# A nanobody against peptidoglycan hydrolase

Target, peptidoglycan hydrolase: MNLKLQRFSDNGQATIGLIFIGNTFECFSLEDTFNEPKVYGKTRIPSGKYEILLRRGSPMSNRYDARYDFHDGMLWLQNVENFKWVYMHVGGDEDDTDGCVLVGRNCLTGNGYNINGSVLAYKKLYQKVYAKLIASEKVYIEII

Starting nanobody (numbered sequentially): EVQLVESGGGLVQAGGSLRLSCVASGITIGSNTMAWYRQPPGNERDWVATIAGDLPVYADSVKGRFTVSRDNAKNTLYLQMNSLEPEDTATYYCWDLDDEIWGQGTLVTVSS

This is the structural model for those sequences.
């Protein structure tokens, strides 16, 4: 399974993108802005191709697994330069991430960058990716 | 019955313009995330544009030429296509992300 995150707008605080599964649009993404060098808590991860694995037993995994009936471990991006524990997860704006990829059904630009419908978008994306991972299929996300 | 119906396709000369319409029935599109896709003859279906709430986003190949918009009073999504090129020849599909519904498509042919 190949995901594509196509970044399309960065307002100097947050980056909004489009997530595709193959050629089909799935949801919006929100990340921090670009910074070089890295500014802790305010920097998006580098562009590149990352494998996604399940991470079980972490503090965030335990919270999500308890909160959501569909959840069994976090979607965890591998080998992200200068970042640890990069997940895809729920949230509304750049204050909800330190480099993780937030997902949403809609995005708004009128008063800072925001996404909404994050739980529903996360559930739909998670279930598709999780089904592949438990079937031992490799899943990648290409961020561009 | 819930459906999306595209219209406004046809034959146009290169450099011309068309406006596609996608009328929803059985649902209200409101601020739903809506998209346009196109399938060139013998090829896969390609993303063209998305509108999410008030934010339009375009594929690089159509930026500056195409405009996506909606009219909630008419429950209709639009794609205004300007400066058409032969490479824009495709069947164009409307998609509602929130309801997971595809339209049946409308054919656009751009002749040189």

All structures and effects here were predicted by modelling, and none was measured experimentally.

## The face around target Phe25

The first mutant combined Thr33Val in CDR1 with Thr50Ile in CDR2. Neither threonine had assignable contacts, because the starting nanobody could not be placed reliably. The pair was predicted to stabilize the complex greatly and became the baseline. Val33 met target Phe28 and Asn106, and Ile50 lay against target Leu18, Phe20 and Phe25. Shedding two hydroxyls probably suited this largely nonpolar surface.

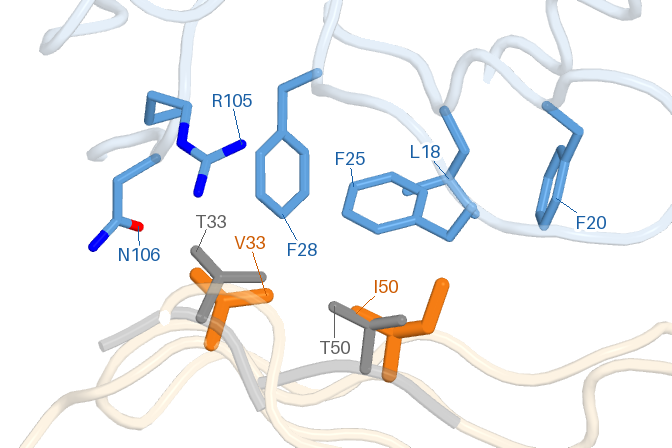
Thr33Val and Thr50Ile near target Leu18, Phe20, Phe25, Phe28 and Asn106, with old side chains gray, new ones orange and target residues blue. Each close-up shows one of several predicted models, with close polar atoms joined by dashes; the text goes by what most predictions agree on, which may be fewer bonds.

Leu55Phe in CDR2 came with Leu97Ile and Glu100Pro in CDR3. Leu55 had touched target Phe8, Leu97 had reached target Phe25 and Arg105, and Glu100 had formed a salt bridge with target Lys124. A weaker binder was expected. Phe55 added target Thr109, but Ile97 left Phe25 and Pro100 had no lasting partner. Losing the charge pair may have contributed.

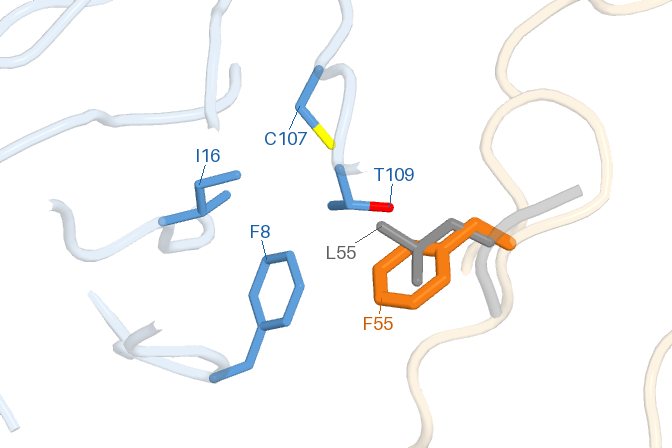
Leu55Phe near target Phe8, Ile16, Cys107 and Thr109.

Ile50Asn, Leu97Tyr and Asp98Glu altered two residues resting on target Phe25, along with CDR3's salt bridge to target Arg105. They were predicted to destabilize the complex. Tyr97 gained hydrogen bonds to Arg105 and the target Glu26 backbone, but Asn50 kept only Phe25 and Glu98 lost the bridge. The new bonds apparently could not offset those losses.

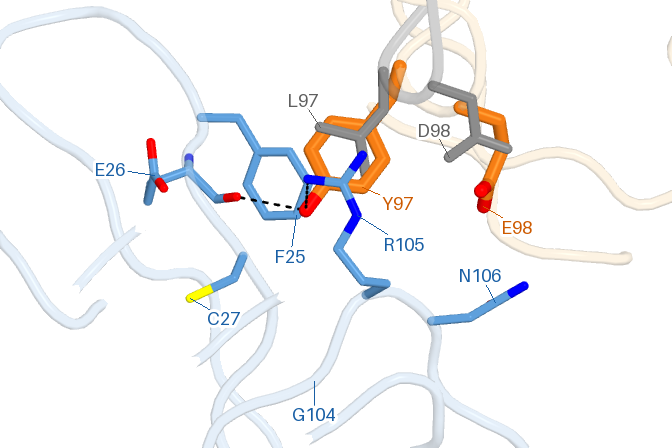
Leu97Tyr and Asp98Glu near target Phe25, Glu26, Arg105 and Asn106.

Ile50Ser and Asp98Asn again changed the residues facing the target's Leu18/Phe20/Phe25 cluster and Arg105. This mutant was expected to bind far more weakly, and it had no reliable placement. Removing nonpolar bulk and a complementary charge together was a plausible cause.

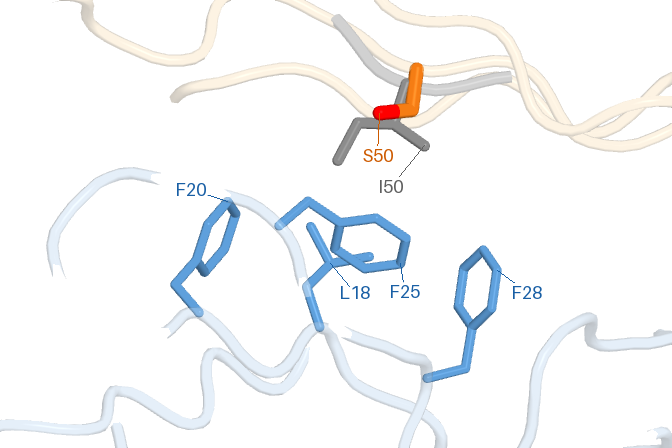
Ile50Ser, overlaid on the baseline's pose, near target Leu18, Phe20, Phe25 and Phe28.

Leu55Ile, Trp95Leu and Leu97Gly replaced a contact with target Phe8 and two CDR3 contacts with target Phe25. Strong destabilization was predicted. With no dependable binding geometry, the cause could not be traced to any one replacement.

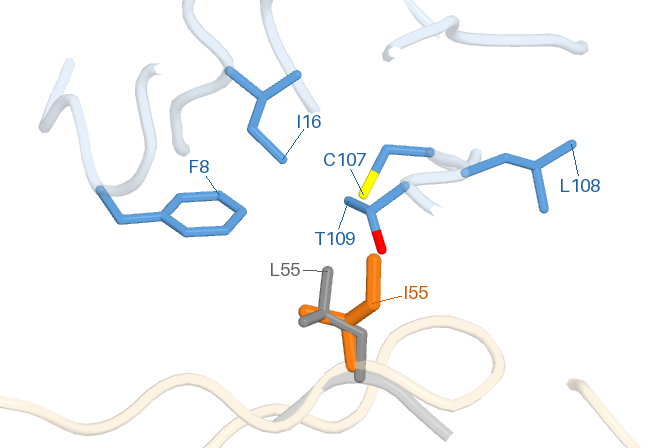
Leu55Ile, overlaid on the baseline's pose, near target Phe8, Cys107 and Thr109.

## CDR2 and its surroundings

Val33Ala, Ala52Trp and Leu55Thr came next. Val33 and CDR2's Ala52 had both touched target Phe28, while Leu55 had rested on target Phe8. The expectation was a much weaker binder. Trp52 spread across target Phe8, Phe28 and Cys107, but Ala33 lost target Asn106, Thr55 only grazed the surface, and binder Trp95 shifted from target Phe25 to Thr24. The large ring may have displaced its neighbors.

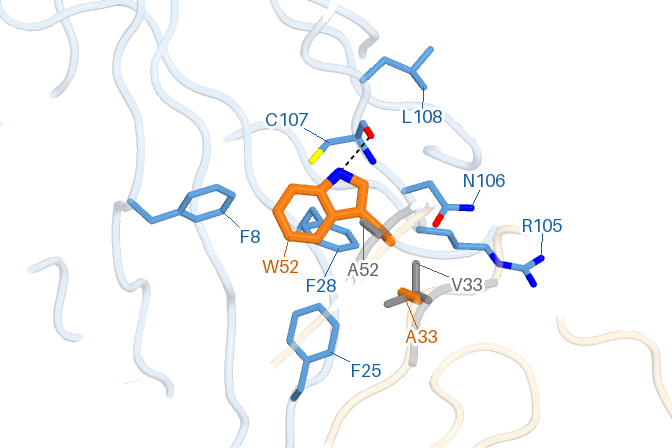
Ala52Trp and Val33Ala near target Phe8, Phe28, Asn106 and Cys107.

Ala52Leu and Glu100Leu put leucines where the nanobody had met target Phe28 and Lys124. They were predicted to destabilize the complex severely, and no clear binding mode emerged. Crowding at 52, the missing salt bridge or both could have been responsible.

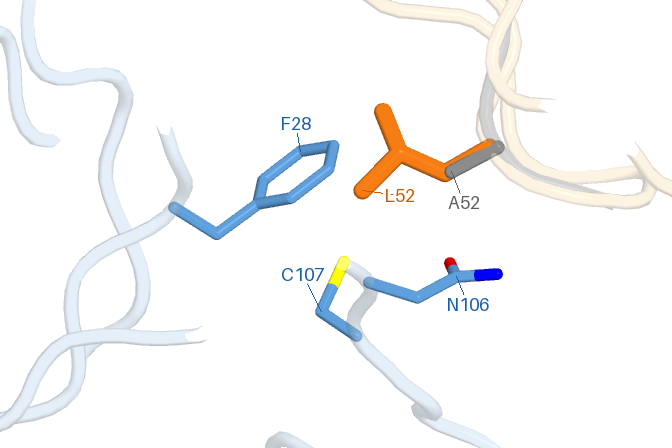
Ala52Leu, overlaid on the baseline's pose, near target Phe28, Asn106 and Cys107.

Ala52Ser, also beside target Phe28, was combined with Trp95Gln and Leu97Ala, whose original side chains had lain on target Phe25. Expected to be a stronger binder, this mutant became the baseline. Ser52 kept Phe28 and hydrogen-bonded to the target Cys107 backbone. Gln95 made little contact, but Ala97 stayed on Phe25, where binder Val33 joined it. Binder Leu55 gained target Cys107 and Thr109. A small hydroxyl at 52 and less CDR3 bulk may have allowed closer seating.

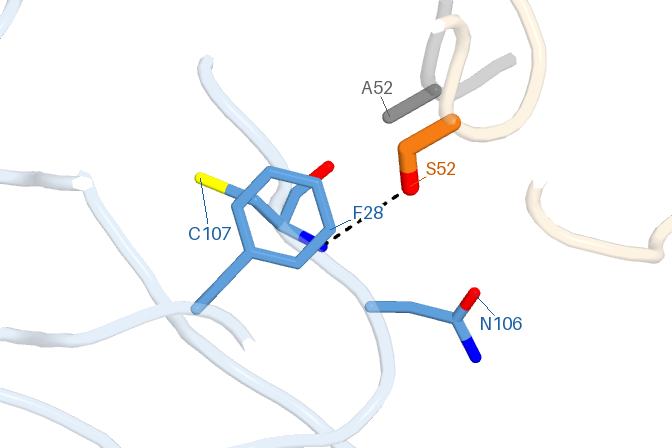
Ala52Ser near target Phe28, Asn106 and Cys107.

The next replacements were Ile50Val, Pro56Thr and Gln95Ser. Ile50 had covered target Leu18, Phe20 and Phe25, Pro56 in CDR2 had lacked a stable partner, and Gln95 had brushed target Thr24. The set was predicted to stabilize the complex and was carried forward as the baseline. Val50 retained Leu18 and Phe25, while Thr56 and Ser95 made no persistent contacts. Ser52 lost its bond to target Cys107, but binder Val57 reached Leu18, Val33 moved from target Phe28 to Arg105, and the binder's Ser31 backbone hydrogen-bonded to that arginine. Any benefit therefore seemed indirect, arising from a shift in fit.

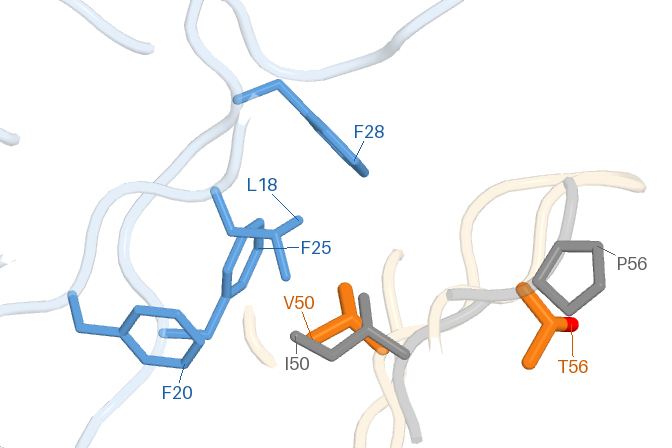
Ile50Val and Pro56Thr, with target Leu18, Phe20, Phe25 and Phe28.

## The region around target Arg105

Leu55Ala and Asp98Thr changed a leucine now lying on target Phe28 and Cys107, and the aspartate paired with target Arg105. Weaker binding was expected. Ala55 scarcely reached Cys107, and Thr98 had a backbone hydrogen bond to target Lys124 instead of the salt bridge. Binder Ser31 and Val33 also let go of Arg105, so reduced packing and charge pairing both probably mattered.

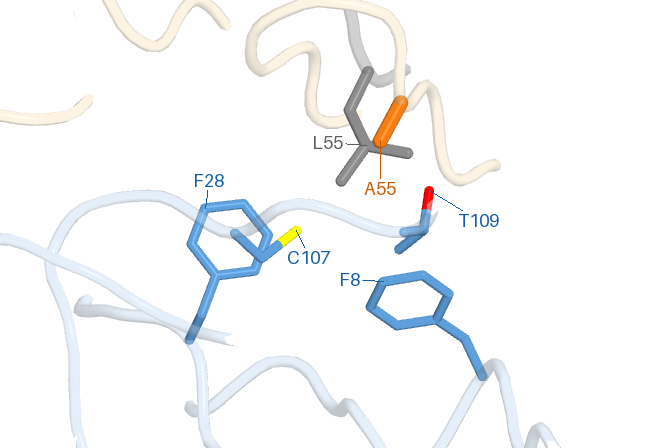
Leu55Ala near target Phe8, Phe28, Cys107 and Thr109.

Asn32Lys, Val33Pro and Asp98Glu all involved target Arg105: CDR1's Asn32 had skimmed it, Val33 had touched it and target Phe25, and Asp98 had paired with it. The prediction was a destabilized complex. Glu98 preserved the bridge this time, but Lys32 brought positive charge close to the arginine, Pro33 lost Phe25, and binder Glu100 parted from target Lys124. Repulsion and poorer packing were likely contributors.

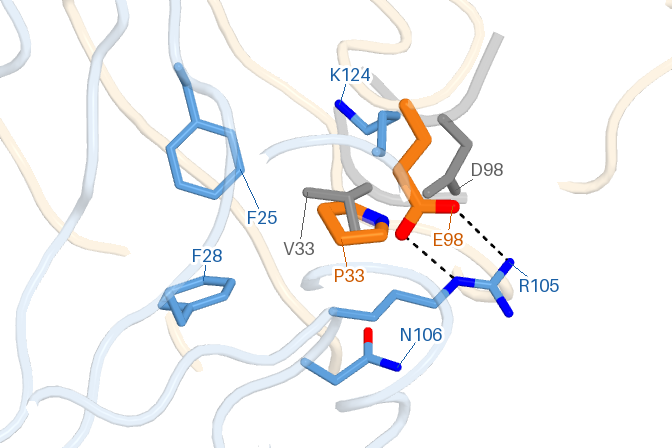
Val33Pro and Asp98Glu near target Phe25, Phe28, Arg105 and Lys124.

Ser31Tyr, Val33Phe and Leu55Pro replaced two CDR1 partners of target Arg105 and the leucine on target Phe28 and Cys107. A far weaker binder was expected. Phe33 touched more target residues than valine had, and Pro55 traded Phe28 for target Phe8. Tyr31, however, lost the backbone hydrogen bond, and binder Trp102 left target Thr24. The aromatic bulk may have pushed CDR1 out of position.

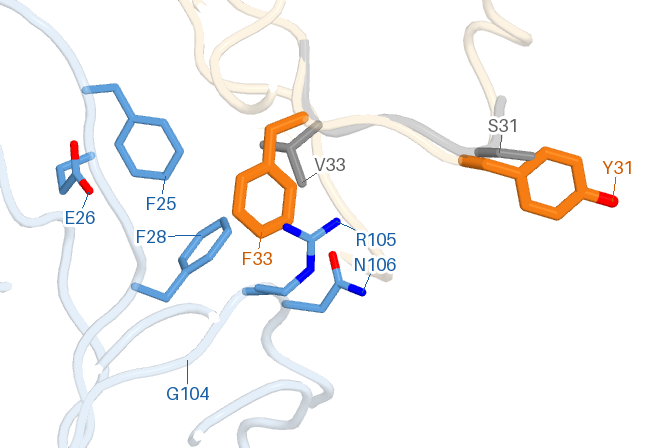
Val33Phe and Ser31Tyr near target Phe25, Phe28, Arg105 and Asn106.

Asn32Arg, Ser52Asn and Val57Met followed. Asn32 had grazed target Arg105, Ser52 had touched target Phe28 and hydrogen-bonded to target Asn106, and CDR2's Val57 had sat on target Phe8 and Leu18. The trio was predicted to destabilize the complex substantially. Arg32 found no partner, Asn52 bonded to the target Cys107 backbone instead, and Met57 added Phe28. Binder Ser31 and Val33 lost Arg105 and Val50 lost Leu18, suggesting that the larger residues disturbed the fit.

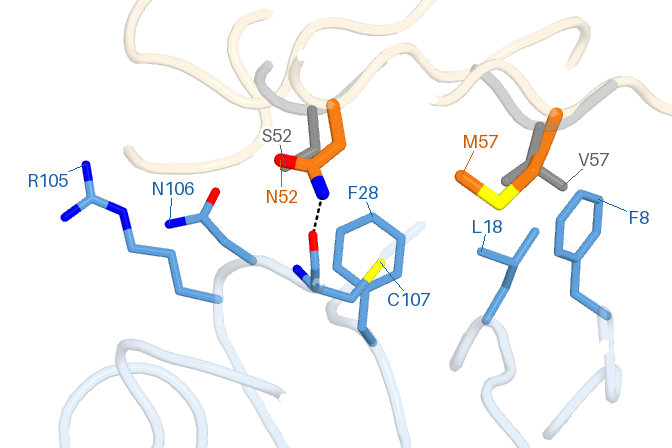
Ser52Asn and Val57Met near target Phe8, Leu18, Phe28, Asn106 and Cys107.

Val33Leu and Asp98Arg changed the valine on target Phe25 and Arg105, and that arginine's acidic partner. Binding was expected to weaken sharply. Leu33 exchanged Arg105 for target Phe28, Arg98 lay against the like-charged Arg105, and binder Ser31 lost its hydrogen bond. Turning attraction into repulsion was the likeliest explanation, though it was not tested alone.

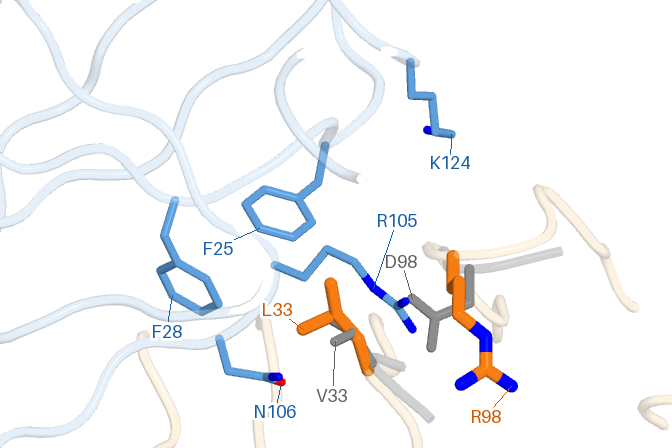
Val33Leu and Asp98Arg near target Phe25, Phe28 and Arg105.

Asn32Tyr and Val33Ala altered a light contact with target Arg105 and the adjacent packing on target Phe25 and Arg105. The pair was predicted to destabilize the complex. Both new residues made only glancing contacts, and binder Ser31 again lost its bond. Alanine was probably too short to fill the valine's place.

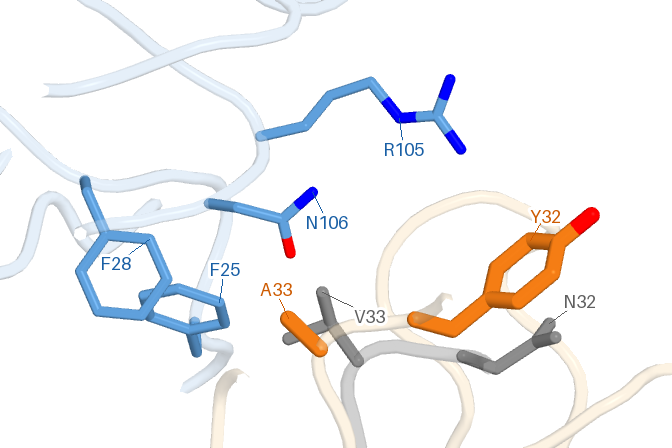
Val33Ala and Asn32Tyr near target Phe25, Phe28, Arg105 and Asn106.

## The interface as a whole

The best design carried Thr33Val, Thr50Val, Ala52Ser, Pro56Thr, Trp95Ser and Leu97Ala. It had a confidently modelled interface and was expected to be a far stronger binder than the starting nanobody.

Final sequence: EVQLVESGGGLVQAGGSLRLSCVASGITIGSNVMAWYRQPPGNERDWVAVISGDLTVYADSVKGRFTVSRDNAKNTLYLQMNSLEPEDTATYYCSDADDEIWGQGTLVTVSS

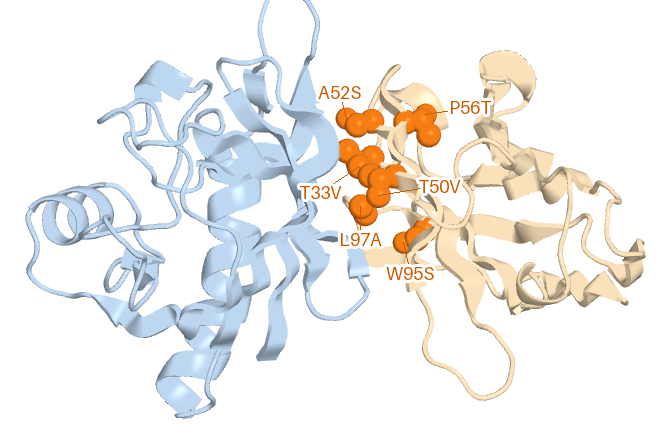
The final complex, with the target pale blue, the nanobody pale orange and side chains that differ from the start as orange spheres.

The predictions favored nonpolar cover for the target's Phe8, Leu18, Phe20, Phe25 and Phe28. The nanobody supplied it mainly through Val33, Val50, Leu55, Val57, Ala97 and framework Trp47, with small, polar Ser52 bonding to target Asn106. Framework Tyr37, Glu44, Arg45 and Trp102 held the edge at target Asn23 and Thr24. Acidic side chains suited the basic flank, where binder Asp98 paired with target Arg105, and binder Glu100 with target Lys124 and Lys128. Binder position 95 needed no large ring.

Because replacements always came in groups, these preferences remain inferences. The predictions favored avoiding positive charge near target Arg105, loss of the binder's acids at 98 and 100, polar residues at 50, and anything larger than serine at 52 or valine at 33.